Biochemist: A tryptophan in a loop stands out at this site on a glutathione peroxidase from Pseudomonadota. We start with a 67-residue minibinder.

Target: MHRNLMNWLFGLCALLSGLQIANAANSCSPLLSHTFPRLQDEAPQNLCQYQGKVILVVNTASFCGFTSQYEGLEKIYAKYKDQGFVVLGFPSNDFGQQEPGSNKDIADFCKNTYDVKFPMFSKSAVSGSNPNPLFKMLIAKTGTTPKWNFYKYLIDRNGNVIDSYGSMTKPTSSSITNQIEKLLGEKAQ

Starting binder: DNHEEEEMTEMMIEMMEKMAEESGDEEAKEALEDNIEKNAQGKLSFMDVKNFFLDFLEYLAKQAAKQ

The two are predicted to dock like this:
């Protein structure tokens, strides 16, 4: 009777430990609990795959005066990605009609002109009355609506929005890179 | 009214030009010159110019706060 009860208690503890591990593995911040089509093939991408990373979310456009910022975005992505950093690009035609093309046109531009290696998603709204669910939350959490192309939102390893940056703040500016390095030094909880 | 929007566009551009010149910020001047050229080509709506004006003001306000 006691030996069978003790075996049952050890088995129950193992199950509870397994449940705790599974629950932690299923935990994803509300900010990242969204699925978007991948730019190149529209394959669904759940942003929870980036949980635990420092994330820079950027709304982009191919025919914008700031398109040279793709180069700076690639530079910081390459520099920091092995430390747990990612750039997420969200093309939008919201400003100046500067992203009029298809997702294929956008993908071709990003690859052929800037050799973009960071994740890009299908074109969507990032402002106005019905922004996509990620930008809706970014705007609510920061009080900052994107006003032009290449706005940037910095997210820590825990899914908290830390800051936002306008179009004229280059991705390689010390105001962005100092914050990236600070957040990379913090552990995910 | 098309005339009101044209007058507001010219006013917003003039204000941005003056602020960029007084700031001495060459990056702000270059960004402004690009959008002025696109506007002259008919590529920007009134709302586009207004949005950029707000982006421009926010940038300069942040730069001033750092000093």
């Amino acid at each position: 009777m006691h030996r069978n009860l003790m075996n049952w208690l050890f088995g129950l503890c193992a199950l509870l430990s397994g449940l705790q591990i599974a629950n932690a593995a299923n935990s994803c911040s509300p900010l990242l609990s969204h699925t978007f089509p991948r730019l190149q093939d529209e394959a669904p991408q759940n942003l929870c795959q980036y949980q635990g990373k420092v994330i820079l979310v950027v709304n982009t456009a191919s025919f914008c005066g700031f398109t040279s910022q793709y180069e700076g975005l690639e530079k910081i992505y390459a520099k920091y990605k092995d430390q747990g950093f990612v750039v997420l690009g969200f093309p939008s035609n919201d400003f100046g009609q500067q992203e009029p093309g298809s997702n294929k046109d956008i993908a071709d531009f990003c690859k052929n002109t800037y050799d973009v290696k960071f994740p890009m998603f299908s074109k969507s709204a990032v402002s106005g009355s019905n922004p996509n669910p990620l930008f809706k939350m970014l705007i609510a959490k920061t009080g900052t609506t994107p006003k032009w192309n290449f706005y940037k939102y910095l997210i820590d390893r825990n899914g908290n929005v830390i800051d936002s940056y306008g179009s004229m703040t280059k991705p390689t500016s010390s105001s962005i890179t100092n914050q990236i390095e600070k957040l990379l030094g913090e552990k995910a909880q | 009214d098309n005339h009101e929007e044209e007058e507001m566009t010219e006013m917003m551009i003039e204000m941005m030009e003056k602020m960029a010149e007084e700031s001495g910020d060459e990056e702000a001047k270059e960004a402004l010159e690009d959008n002025i050229e696109k506007n002259a080509q008919g590529k920007l709506s009134f709302m586009d110019v207004k949005n950029f004006f707000l982006d421009f003001l926010e940038y300069l306000a942040k730069q001033a706060a750092k000093q």

Structural biologist: That is the target's Trp148, which meets the binder's third helix. Every structure and outcome here comes from a model, so each is plausible but untested. Each step is compared with the reference, the best design so far.

Biochemist: Which way does E27R move binding?

Structural biologist: Downward, by prediction. Glu27, in the binder's second helix, forms a salt bridge with target Lys170. Arginine would put like charges together, which may be why the variant has no dependable placement.

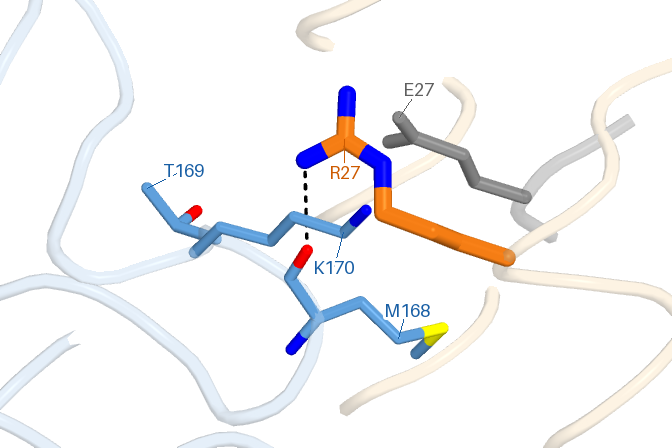
E27R near target Met168 and Lys170, with the old side chain gray, the new one orange and target residues blue. Each close-up shows one of several predicted models, with close polar atoms joined by dashes; the description keeps to bonds found in a majority of the models.

Biochemist: Would ordering L44D give me a better binder?

Structural biologist: No, a worse one is expected. Leu44, in a binder loop, rests against target Gly96 and Trp148. Aspartate, shorter and charged, holds neither. Binder Asn35 picks up target Gly65 and Phe66, apparently without making up the loss.

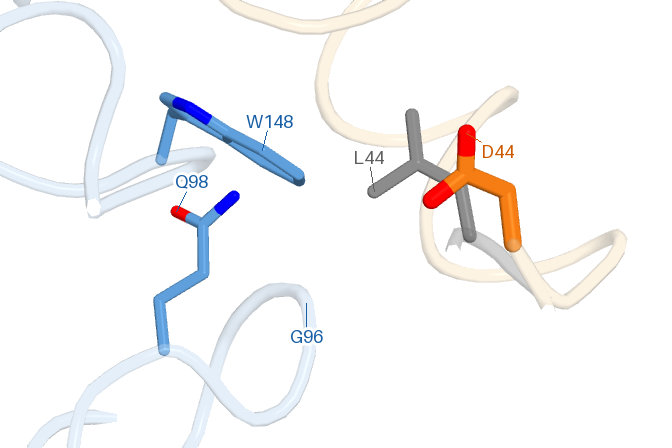
L44D beside target Gly96, Gln98 and Trp148.

Biochemist: Is binding preserved with A31V?

Structural biologist: No, predicted binding is reduced. Ala31, in the second helix, lies against target Phe66. With valine the model cannot settle on a complex, suggesting there is too little room for a branched side chain.

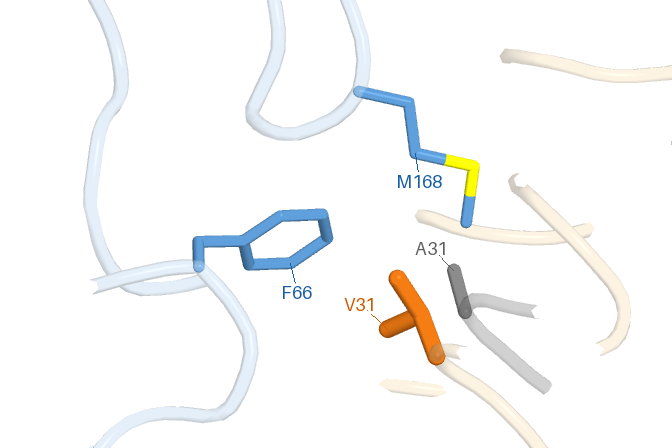
A31V beside target Phe66 and Met168.

Biochemist: Would E37K bind less well than the reference?

Structural biologist: No, it is predicted to bind better, and becomes the reference. Neither glutamate nor lysine at this second-helix position keeps hold of the target, so contacts don't explain the gain.

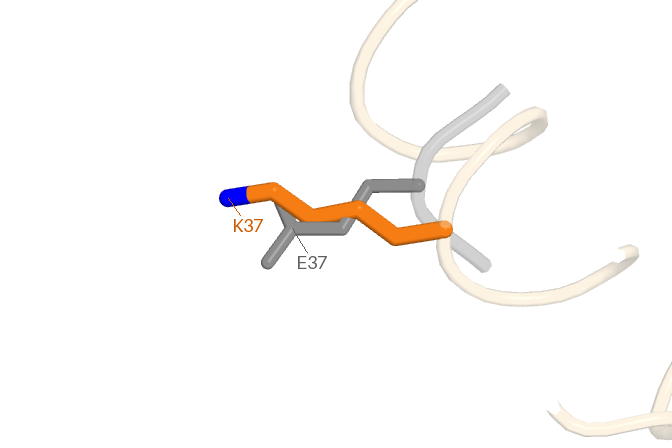
E37K, with no target residue close enough to draw.

Biochemist: Will D55E let the binder engage more strongly?

Structural biologist: No, far less strongly in the model. Asp55, in the third helix, sits against target Trp148 and Tyr151 and hydrogen-bonds to Tyr151 and Ser167. Glutamate keeps the charge, yet no reliable complex emerges. Its extra length probably overfills the space.

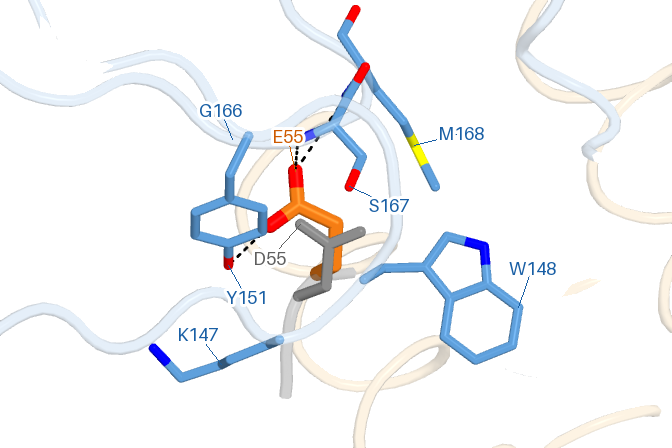
D55E among target Trp148, Tyr151 and Ser167.

Biochemist: In which direction does N51H take binding?

Structural biologist: Predicted binding deteriorates. Asn51, in the third helix, only grazes target Phe95, Lys147 and Trp148. Histidine lies more fully against Phe95 and Trp148, so the added contact brings no benefit and leaves the decline unexplained.

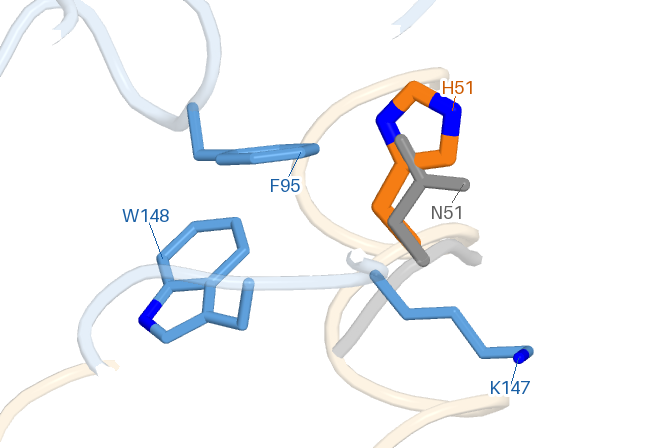
N51H beside target Phe95, Lys147 and Trp148.

Biochemist: Would D48E, F56L and Y59F together be a better order?

Structural biologist: No, the prediction is a worse binder. All three lie in the third helix. Glu48, like aspartate, hydrogen-bonds to the backbone of target Gly96 and touches Trp148, while Leu56 and Phe59 still meet target Met168. With the same partners throughout, no single swap can be blamed.

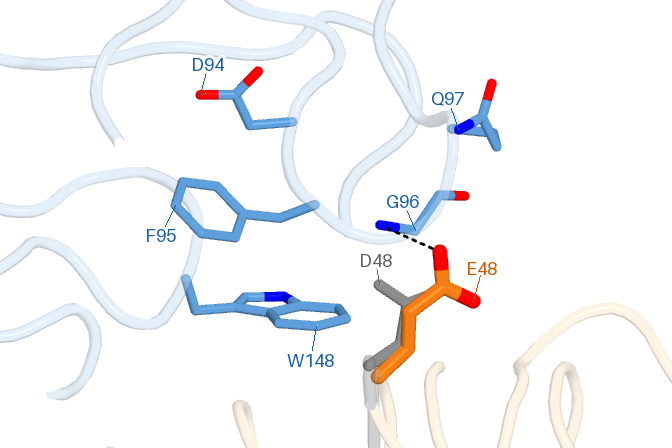
D48E beside target Gly96 and Trp148.

Biochemist: Does binding survive A31G?

Structural biologist: It is preserved and improved in the prediction, so Gly31 joins Lys37 in the reference. Alanine touches target Phe66 and Met168, whereas glycine just brushes Phe66, and binder Asn35 now reaches target Trp148. Glycine usually costs helix stability, but taken with the valine result, this suggests that less bulk lets the helix seat better.

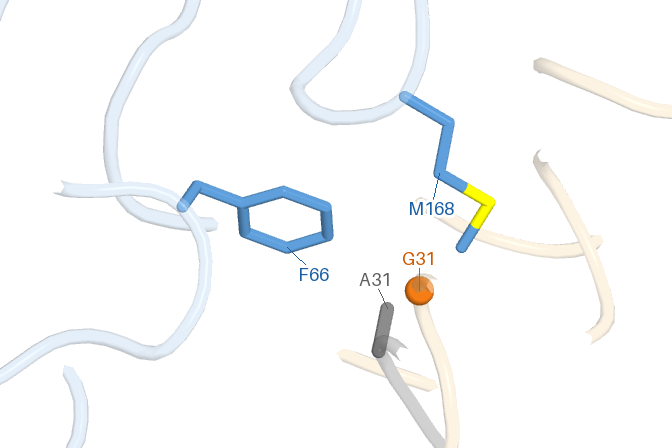
A31G beside target Phe66 and Met168.

Biochemist: Would Y59H bind less well?

Structural biologist: No, about as well by prediction, and the reference stays. Histidine, like tyrosine, leans on target Met168. Binder Glu27 gains contact with target Phe66 and Met168 and a hydrogen bond to Gln69, while binder Asp55 loses its bond to the backbone of target Ser167. These shifts may cancel.

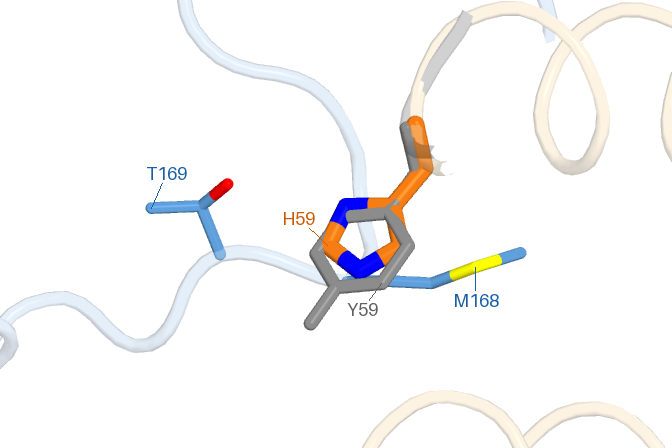
Y59H beside target Met168 and Thr169.

Biochemist: Will E58Q strengthen engagement?

Structural biologist: No, it is expected to weaken. Glu58, in the third helix, makes a salt bridge with target Lys147 and a hydrogen bond with Tyr151. Glutamine loses both and only skims target Thr144 and Tyr151. Since the size hardly changes, the charge seems to be what matters.

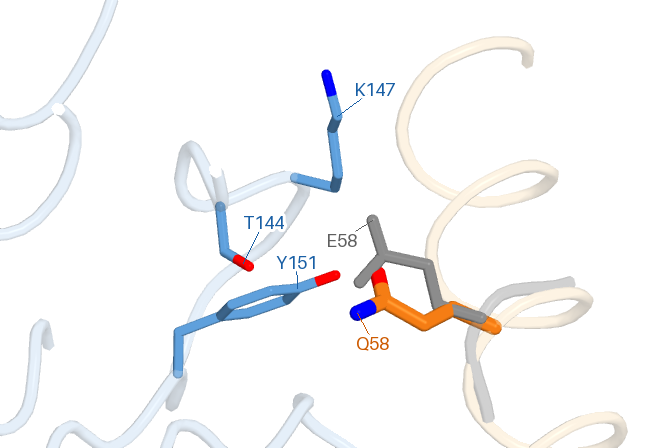
E58Q beside target Thr144, Lys147 and Tyr151.

Biochemist: Which way does binding go with K43F, N51Y and D55F?

Structural biologist: Sharply downward in the model, with no trustworthy placement. In the reference, the binder's loop residue Lys43 grazes target Gly96, Asn51 touches Trp148, and Asp55 bonds to Tyr151 and Ser167. New aromatic rings could crowd this surface, but their effects cannot be separated.

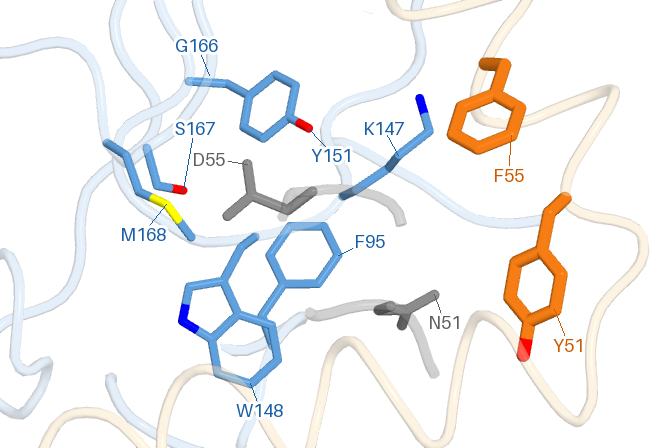
D55F and N51Y, laid onto the earlier design's pose, near target Trp148 and Tyr151.

Biochemist: Would ordering D34M, D55E and F56M get me something better?

Structural biologist: No, something far worse is predicted. Met34, in the second helix, still touches target Gly65 but cannot make aspartate's hydrogen bond to its backbone. Glu55 trades its bond with target Tyr151 for one with the Met168 backbone and leaves Trp148. Met56 stays against target Met168, which binder Ala28 and Leu32 also reach. D55E is a suspect, given its result alone, though the others may contribute.

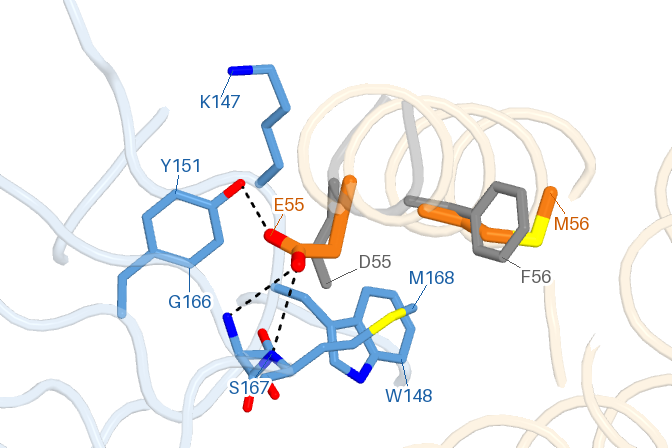
D55E and F56M near target Tyr151, Ser167 and Met168.

Biochemist: Is binding maintained with K62Y?

Structural biologist: No, computed binding falls. Lys62, in the third helix, pairs with target Asp163 and hydrogen-bonds to the Ser164 backbone. Uncharged tyrosine does neither and merely brushes target Ser175, a likely cost. Elsewhere, binder Asn35 gains target Gly65 and Phe66, but binder Asp34 and Lys38 lose their bonds to the target backbone, and binder Phe52 leaves Met168.

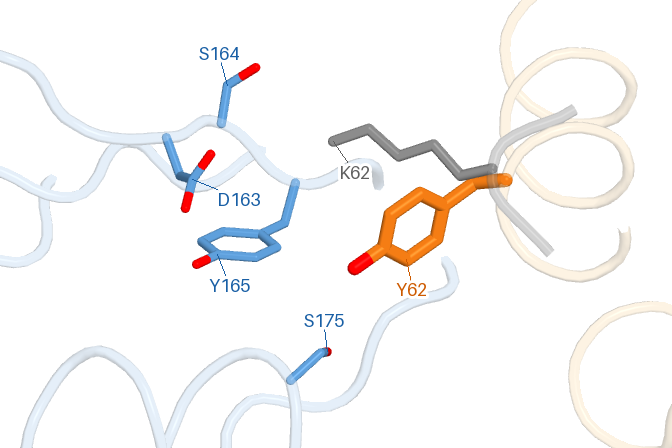
K62Y beside target Asp163, Ser164 and Ser175.

Biochemist: Would K66Q bind less well than the reference?

Structural biologist: Yes, less well, the model says. Near the binder's end, lysine and glutamine alike make only glancing contact with target Ser175, so the contacts offer no explanation.

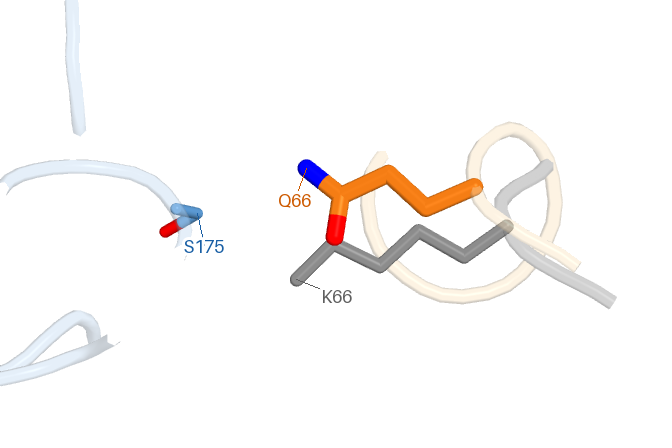
K66Q beside target Ser175.

Biochemist: Will N35W make the binder engage more strongly?

Structural biologist: No, far less strongly by prediction. Both side chains reach from the second helix to target Trp148. With tryptophan, binder Lys38 settles against target Phe63, Cys64 and Gly65, but binder Glu27 loses contact with target Lys170, and binder Asp34 its bond to Gly65. The large ring may be nudging the helix out of position.

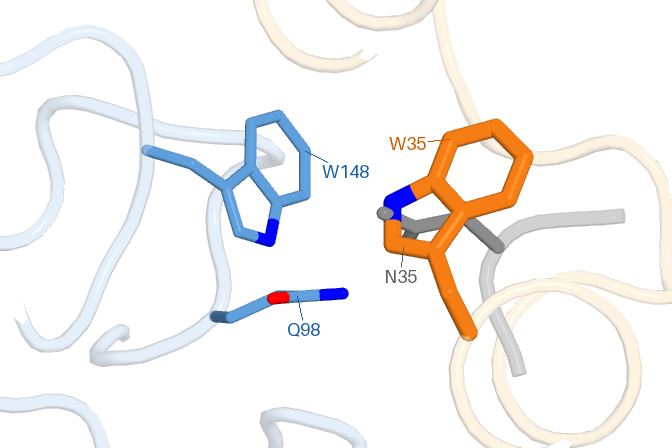
N35W beside target Gln98 and Trp148.

Biochemist: What direction does binding take with N35F, D55A and Y59H?

Structural biologist: Predicted binding deteriorates greatly. Phe35 stays against target Trp148, and His59 against Met168. Ala55 touches target Lys147 and Tyr151 but gives up aspartate's hydrogen bonds. New contacts from binder Glu27 and Lys38 don't rescue it. Either the ring at 35 or the lost bonds could be responsible.

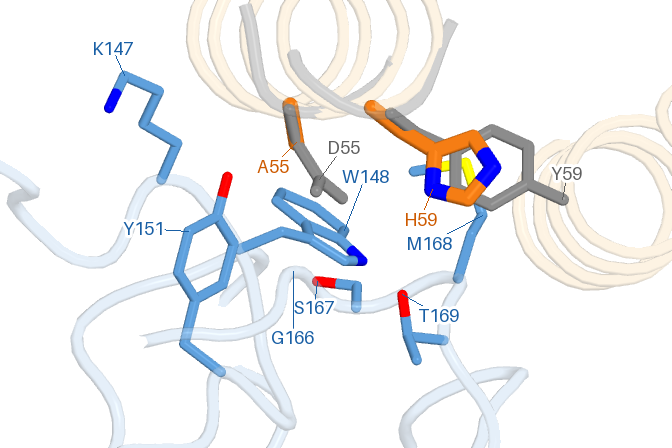
D55A and Y59H near target Tyr151, Ser167 and Met168.

Biochemist: Would ordering D55A, F56L and Y59H give me a better binder?

Structural biologist: Yes, a better one is predicted, and it becomes the reference. Ala55 keeps only its contact with target Tyr151, while Leu56 and His59 both meet Met168. Binder Glu27 gains target Phe66, Met168 and a bond to Gln69, as with Y59H alone, and binder Leu54 leaves target Lys147. No swap earns the credit individually, but Asp55's hydrogen bonds are dispensable in this combination. That points toward N35F in the previous step, although that variant also lacks F56L.

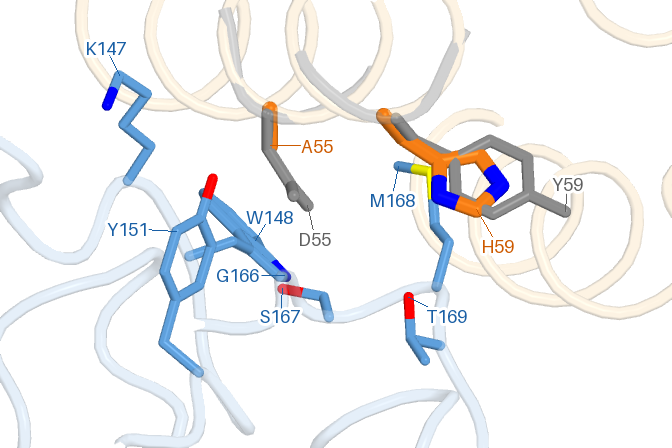
D55A and Y59H near target Tyr151, Ser167 and Met168.

Biochemist: Which design comes out best overall?

Structural biologist: That one, carrying A31G, E37K, D55A, F56L and Y59H. It is predicted to bind far better than the start, and its interface is modelled with confidence.

Final binder: DNHEEEEMTEMMIEMMEKMAEESGDEEAKEGLEDNIKKNAQGKLSFMDVKNFFLALLEHLAKQAAKQ

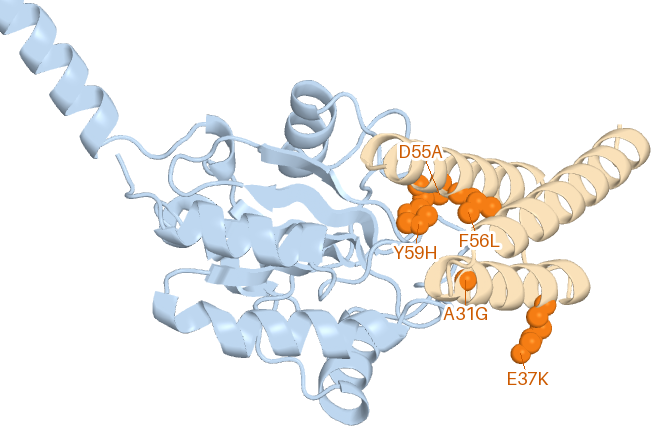
The whole final complex, with the target pale blue, the binder pale orange and side chains that differ from the start as orange spheres.

Biochemist: So what does this target want from a binder?

Structural biologist: The predictions favor nonpolar cover for its central residues. Binder Phe52 spans target Phe66, Trp148 and Met168, with Leu56 and His59 also against Met168 and Leu44 against Gly96. Around them, they favor keeping Glu27 near target Lys170, Glu58 paired with target Lys147, and Lys62 reaching the target's Ser164 backbone. Binder Asp34, Lys38 and Asp48 add hydrogen bonds to the backbone of target loops, though none is tested alone. Lysines at binder positions 37 and 66 are preferred for reasons the contacts don't show.

The predictions also favor small side chains where space appears tight: glycine at binder position 31, asparagine at 35 and 51, and aspartate or, alongside Leu56 and His59, alanine at 55. Avoid adding bulk there, putting an acid at 44, or removing or reversing the charges at 27, 58 and 62.